# Editing a nanobody against a ketosteroid isomerase-like protein

We start with a nanobody of 115 residues that has no well-defined position on its target, a ketosteroid isomerase-like protein from Hephaestia caeni. All the structures and binding outcomes here are computational estimates, and none has been measured.

The target sequence: MTDTPESMNLLADRFFTAVEAGDIDMIANIYAEDGIIWKSFDEIETTAAQSLAYLAGARGRLRDVKYKNIRRSVFAGGFVQQHRYTCIRRSDGKAFDFPACLVVTVQDNRFVRIEEYYDSTNRKELISGD

The starting binder: EVQLVESGGGLVQTGDSLRLSCAASGSISSGAMFAWFRQAPGKQRELVARVHKGDQTFYADFAKVRFTISRDTAKQTVYLQMSSLRPEDTAVYYCAVIRRSSVYWGQGTQVTVSS

The predicted pose of the binder on its target:
């Protein structure tokens, strides 16, 4: 139940901690079954299942995933969060550190929509290096 | 950096209309999302409306009938047209813009609706 700022923050904290840990089962429990993830750099909507598959593969490609400098503004039905995303690519050891902003819509304690805003330059390099 | 300046708030009567404006400085072309939020005393901030690229809009349930969000890309301005105002619409209204991984918030404009 996310009808208070405190409960929304707890849900958000669980989600980002799960991503850092590669805890795909927890992420799947937080995604709505028909949840959508949209990214500004390609404007493609992906399904929760596609996102889970990507994140599961990311455990083999990336290490030391961290969300840093989190600034979150909770509202009724969701939150906006700015952060830096950092990781190390396993294939060549390259470190990545880029800012992002997320708008997350929450219904019934589940993420029904995540809109991610990135500077595309850093994101393209991370993807293309493998 | 982007700075946002809201205007158009004030004291009005039940049933009146108001148009809020939020002007953005700096470059915020294509892809930016504009939103209006509000916060009444003692309550959680809540989304009123947002507009995406291509003028796709979303509204909170309380706003769907009475409020309209729109934008003028040339002026880098977003508007909230509010009609049939009620005392429960009394709040500070905040503009927000999301661009390139950052969220920018305005300082807010007070709307007070007397009964």
């Amino acid at each position: 139940m996310t009808d208070t700022p405190e409960s929304m923050n707890l849900l958000a904290d669980r989600f980002f901690t799960a991503v850092e840990a590669g805890d795909i089962d927890m992420i799947a429990n937080i995604y709505a079954e028909d949840g959508i993830i949209w990214k500004s750099f390609d404007e493609i909507e992906t399904t929760a299942a596609q996102s889970l598959a990507y994140l599961a593969g990311a455990r083999g490609r990336l290490r030391d995933v961290k969300y840093k400098n989190i600034r979150r503004s909770v509202f009724a039905g969701g939150f906006v969060q700015q952060h830096r995303y950092t990781c190390i690519r396993r294939s060549d050891g390259k470190a990545f550190d880029f800012p992002a902003c997320l708008v997350v819509t929450v219904q019934d304690n589940r993420f029904v929509r995540i809109e991610e805003y990135y500077d595309s330059t850093n994101r393209k390099e991370l993807i293309s290096g493998d | 950096e982007v700075q946002l300046v809201e205007s158009g708030g004030g004291l009005v009567q039940t049933g009146d209309s108001l148009r809020l404006s939020c002007a953005a400085s700096g470059s915020i072309s294509s892809g930016a999302m504009f939103a209006w939020f509000r916060q009444a005393p003692g309550k959680q901030r809540e989304l009123v409306a947002r507009v995406h690229k291509g003028d796709q809009t979303f509204y909170a349930d309380f706003a769907k009938v009475r409020f309209t969000i729109s934008r003028d890309t040339a002026k880098q301005t977003v508007y909230l047209q509010m009609s049939s105002l009620r005392p429960e619409d009394t709040a500070v209204y905040y503009c927000a813009v999301i661009r390139r991984s950052s969220v920018y918030w305005g300082q807010g404009t007070q709307v007070t609706v007397s009964s």

Numbering runs sequentially along each chain, without an antibody scheme. Each trial edits the binder and is compared with the incumbent, the best design so far.

## Trial 1: K53S/S101D

The K53S/S101D variant is predicted to bind more weakly than the incumbent. It removes a positive charge from CDR2 and adds a negative one to CDR3. Neither design can be placed reliably on the target, so contacts cannot tell us why.

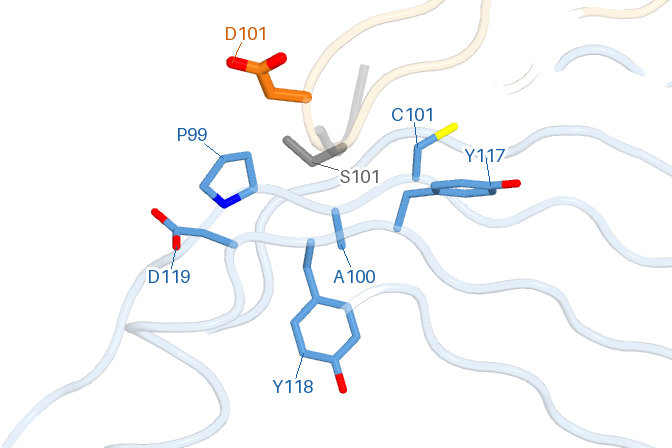
S101D, with the old side chain gray, the new one orange and target residues blue, including Pro99, Tyr117 and Asp119. Only one of the repeated predictions is pictured each time, with dashes for its possible hydrogen bonds; the description keeps to bonds found in a majority of the models.

## Trial 2: K53H/I98T

With K53H/I98T, binding is expected to decrease. Histidine replaces the CDR2 lysine, while hydrophobic Ile98 in CDR3 becomes a smaller, polar threonine. The placement is still uncertain, and we cannot divide the loss between the edits.

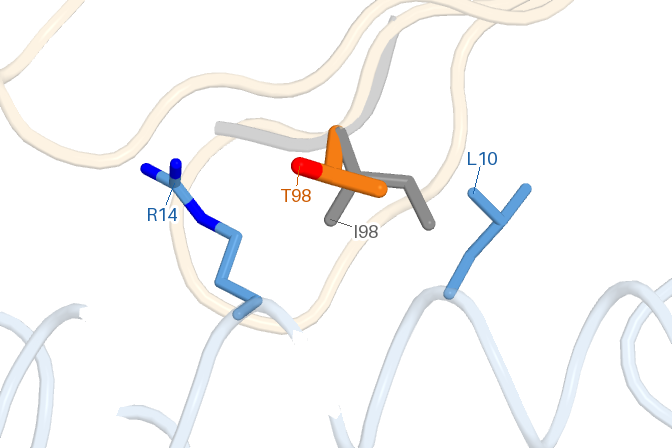
I98T with target Leu10 and Arg14, the old binder superimposed on the new pose.

## Trial 3: R50V

R50V gives a predicted loss of affinity. A long, positive side chain in CDR2 becomes short and hydrophobic. Again there are no dependable contacts to interpret, and the starting design remains the incumbent.

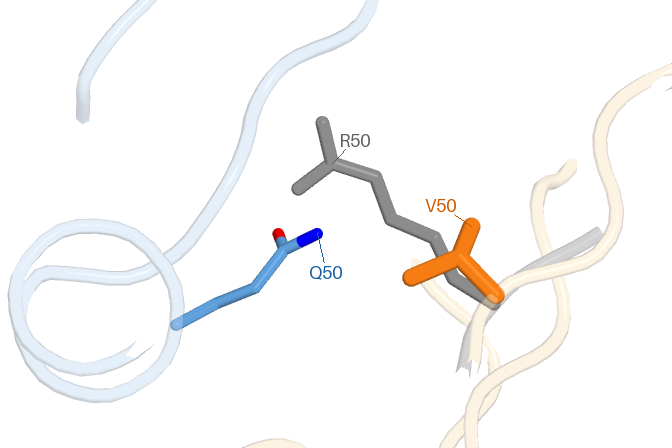
R50V with target Gln50, the old binder superimposed on the new pose.

## Trial 4: V103A

Here we examine V103A, and predicted binding is greatly enhanced. Trimming this CDR3 side chain to a methyl group gives the binder a defined position, with Ala103 resting against target Gln82 and hydrogen bonding to it through the backbone. Branched valine was probably too bulky to allow so close an approach. We carry V103A forward.

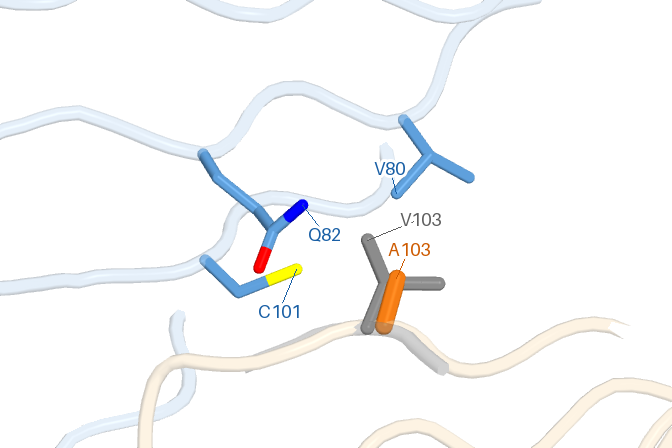
V103A beside target Val80, Gln82 and Cys101.

## Trial 5: R100K/S101R

The R100K/S101R variant is expected to bind far more weakly than the incumbent. Before these CDR3 edits, Arg100 makes a backbone hydrogen bond with target Tyr118 and a salt bridge with target Asp119, while Ser101 lies against target Pro99 and Ala100. Afterward, the binder has no reliable placement. Arginine may be too large for the serine's space, though this trial cannot separate the edits.

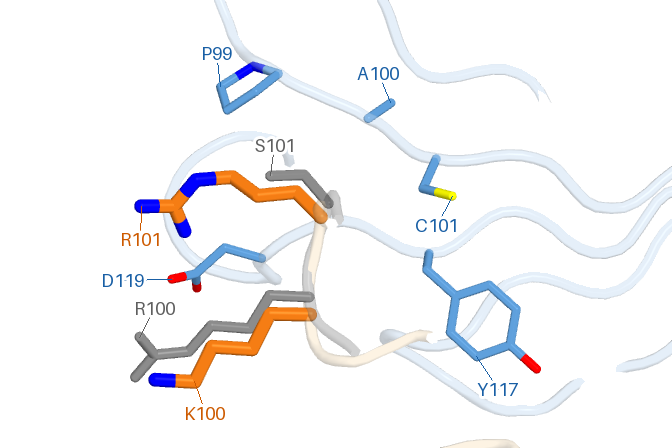
R100K/S101R among target Pro99, Ala100, Tyr117 and Asp119.

## Trial 6: R50H/I98N

Once R50H/I98N is introduced, binding is expected to fall sharply. The incumbent's Arg50 forms a salt bridge with target Glu115 and a hydrogen bond to target Thr105, and its Ile98 nestles against target Cys101, Val103 and Tyr117. The variant no longer settles into a clear position. A mostly neutral histidine could forfeit the salt bridge, and polar asparagine is a poor match for a hydrophobic patch, so either edit may be responsible.

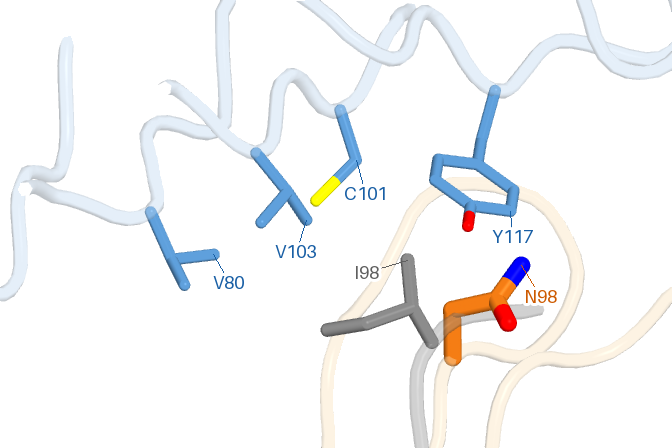
I98N with target Cys101, Val103 and Tyr117, the variant superimposed on the earlier pose.

## Trial 7: H52S/Q56K

H52S/Q56K gives a predicted gain in affinity. Both edits lie in CDR2. His52 hydrogen bonds to target Glu115 and Tyr117, whereas Ser52 makes no lasting contact, and position 56 makes none before or after. Elsewhere, the binder's framework Trp105 gains contact with target Val80, and its Arg50 loses the bond to target Thr105.

The binder may be seating itself a little differently, but the contacts do not clearly explain the gain. Both edits join V103A in the incumbent.

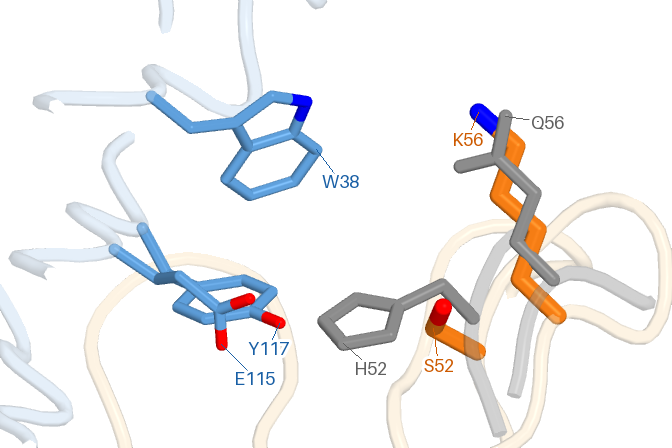
H52S/Q56K with target Trp38, Glu115 and Tyr117.

## Trial 8: S101R/A103Y

Now we examine S101R/A103Y, which greatly diminishes predicted binding. In the incumbent, Ser101 fits against target Pro99 and Ala100, and Ala103 against target Gln82. With large side chains at both CDR3 positions, the placement becomes uncertain. Crowding is a reasonable inference, at either site or both.

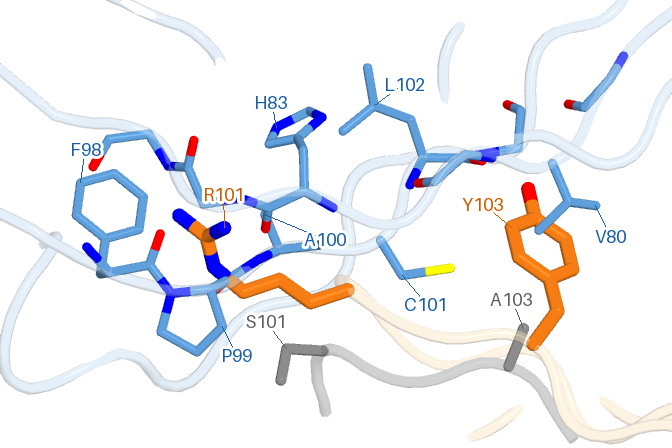
S101R/A103Y with target residues including Val80, Pro99 and Ala100, the variant superimposed on the earlier pose.

## Trial 9: M33Y

The M33Y variant is predicted to show much weaker binding than the incumbent. Methionine and tyrosine at this CDR1 position both touch target Val103 and Tyr117. The losses appear elsewhere: binder Arg100 gives up its backbone bond with target Tyr118, and binder Trp105 leaves target Val80. Perhaps the rigid ring shifts the binder where flexible methionine could adapt.

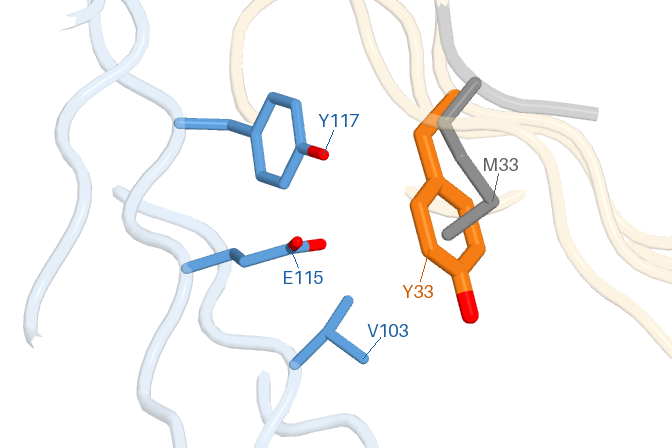
M33Y beside target Val103, Glu115 and Tyr117.

## Trial 10: S101L

With S101L, binding is expected to drop steeply. Serine sits against target Pro99 and Ala100, but with leucine the binder cannot be positioned with confidence. Those nonpolar neighbors might seem to invite a hydrophobic side chain, yet this single edit suggests that there is too little room for a large one.

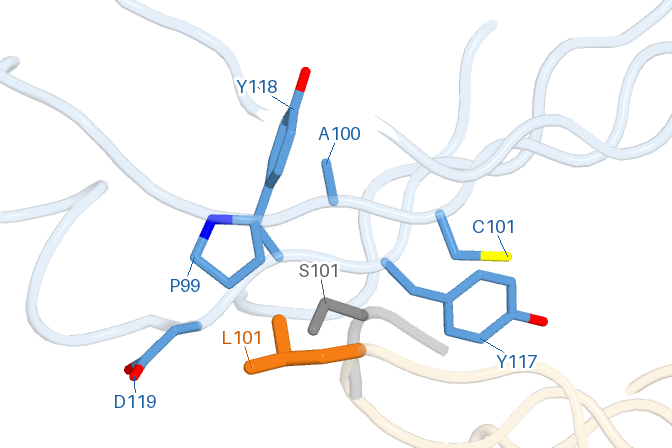
S101L among target Pro99, Ala100, Cys101 and Tyr117.

## Trial 11: M33G/S101G

M33G/S101G gives a predicted loss of affinity. Where Met33 lies against target Val103 and Tyr117, Gly33 only grazes the tyrosine. Gly101 trades serine's contacts with target Pro99 and Ala100 for a backbone hydrogen bond with target Tyr117, while binder Arg100 loses its own bond with target Tyr118.

Binder Arg50 also gains contacts with target Val103 and Thr105, and binder Lys53 with target Trp38. The missing methionine may outweigh these additions, though the edits are not tested separately. The incumbent is unchanged.

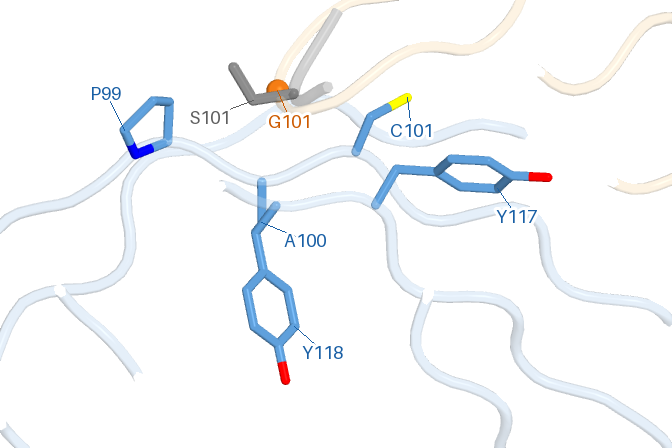
S101G with target Pro99, Ala100, Tyr117 and Tyr118.

## Trial 12: R99S/S101G

Here we examine R99S/S101G, and predicted binding is enhanced. Position 99 in CDR3 has no persistent target contact as either arginine or serine. Gly101 again exchanges serine's packing for a bond between its backbone and that of target Tyr117. Binder Arg100 loses its backbone bond with target Tyr118, and binder Lys53 loses its packing against target Glu43.

Glycine may let the loop lie closer to the target strand, this time with Met33 intact, but R99S could contribute too. We carry both edits forward.

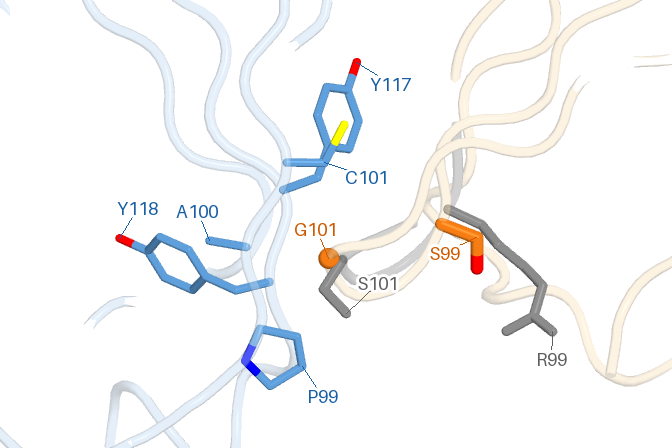
R99S/S101G with target Pro99, Ala100, Tyr117 and Tyr118.

## Trial 13: R50Y/G101Y

The R50Y/G101Y variant is predicted to bind far more weakly than the incumbent. Arg50 pairs with target Glu115, although it also sits near the like charge of target Arg113. Tyr50 hydrogen bonds to both but cannot make a salt bridge. Tyr101 leans on target Pro99 and Ala100, without glycine's backbone bond to target Tyr117.

Binder Met33 and Lys53 gain packing against target Glu115 and Glu43, respectively, while binder Trp105 leaves target Ser73. The new contacts apparently do not repay what is lost, and we cannot say which edit costs more.

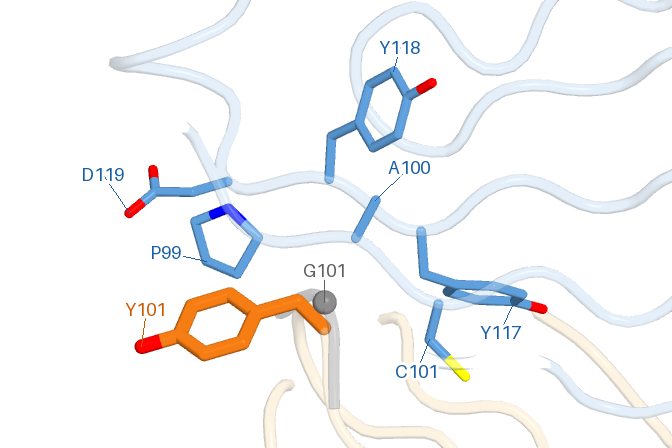
G101Y among target Pro99, Ala100, Tyr117 and Asp119.

## Trial 14: A103L

Once A103L is made, binding is expected to decrease greatly. Leucine touches target Gln82, as alanine does, but the wider interface rearranges. The binder's framework Gln44 and Arg45 lose their hold on target Ala76, and its Met33 leaves target Val103, although its Arg50 and Lys53 gain contacts. The longer side chain may act as a wedge, consistent with alanine's earlier advantage over valine.

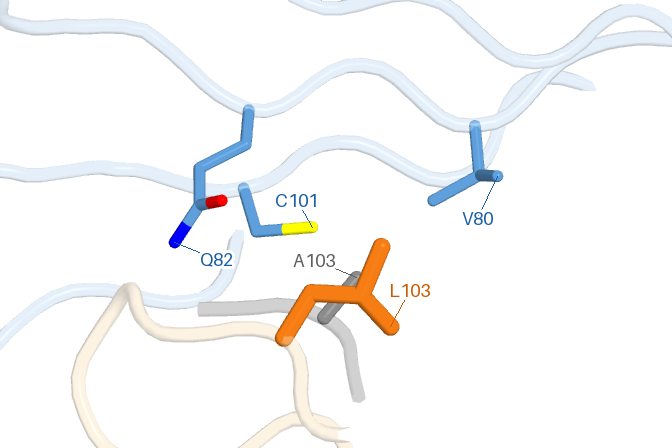
A103L beside target Val80, Gln82 and Cys101.

## Trial 15: I98H

I98H gives a large predicted loss of affinity. Isoleucine covers target Cys101, Val103 and Tyr117, and with histidine the binder has no dependable position. A flat, polar ring probably suits this hydrophobic patch poorly. That reading fits the earlier losses with threonine and asparagine here, though each came with a second edit.

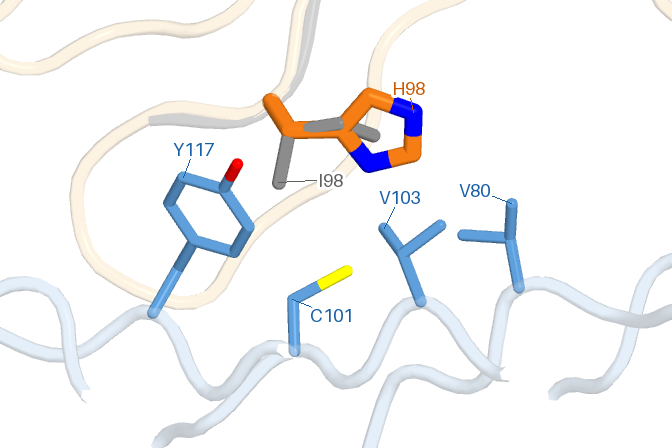
I98H with target Cys101, Val103 and Tyr117, the variant superimposed on the earlier pose.

## Trial 16: R100K

Now we examine R100K, which leaves predicted binding essentially unaffected. In this incumbent, Arg100 only brushes target Pro99, Tyr117, Tyr118 and Asp119. Lysine keeps the charge and brushes the last three, while binder Met33 loses contact with target Val103. The incumbent stays.

This tolerance points toward S101R as the problem in trial 5, but only tentatively, because Arg100 is more engaged in that earlier background.

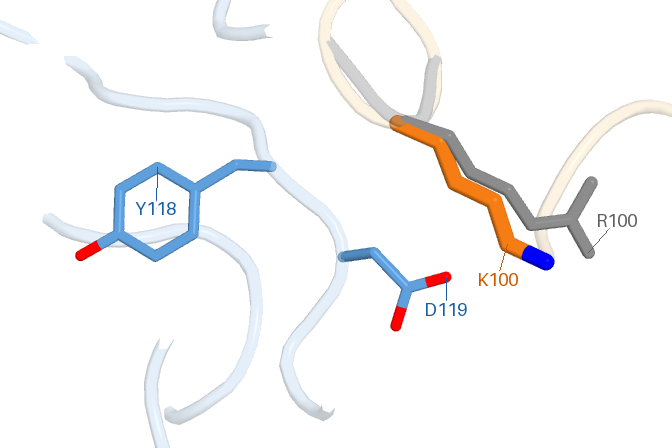
R100K beside target Tyr118 and Asp119.

## The final design: H52S/Q56K/R99S/S101G/V103A

The best design is the incumbent from trial 12. Its interface is modelled with confidence, and it is predicted to bind far better than the start.

Its sequence: EVQLVESGGGLVQTGDSLRLSCAASGSISSGAMFAWFRQAPGKQRELVARVSKGDKTFYADFAKVRFTISRDTAKQTVYLQMSSLRPEDTAVYYCAVISRGSAYWGQGTQVTVSS

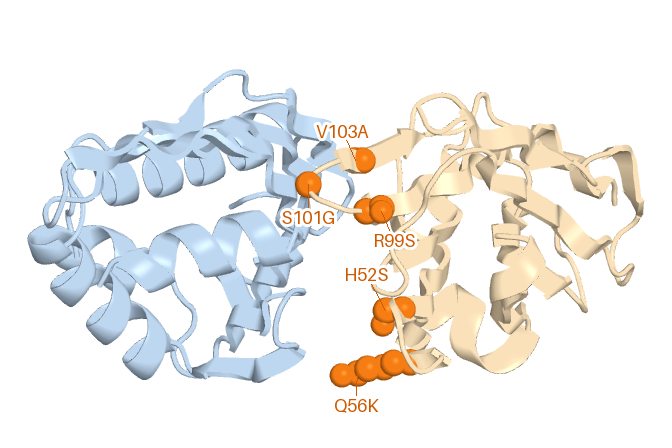
The whole final complex, with the target pale blue, the binder pale orange and side chains that differ from the start as orange spheres.

So what does this target want? The predictions favor a CDR3 that can lie close to its strands, with small residues at binder positions 101 and 103. Ala103, against target Gln82, is the one improvement isolated by a single edit. Gly101 bonds to the backbone of target Tyr117, although its gain is shared with R99S.

They also favor aliphatic side chains over the hydrophobic patch around target Val103 and Tyr117, supplied by binder Ile98 and Met33. Beside these, positive Arg50 and Lys53 in the binder form salt bridges with target Glu115 and Glu43. Every variant replacing either fares worse, though none tests a salt bridge in isolation. Binder Ser52, Lys56 and Ser99 belong to favored pairs of edits but make no lasting contact, and position 100 accepts arginine or lysine.

The binder's framework, never edited here, completes the interface. Its Phe37, Arg45 and Leu47 gather around target Phe75, its Gln44 meets target Pro5 and Ala76, and its Trp105 covers target Ser73 and Val80. Its Arg45 also bonds backbone to backbone with target Ala76.

The predictions argue against bulk at binder positions 101 and 103, polar residues at 98, and tyrosine or, less certainly, glycine at 33. Above all, they favor a close fit across the whole interface, since a larger side chain can keep its own contacts while others are lost around it.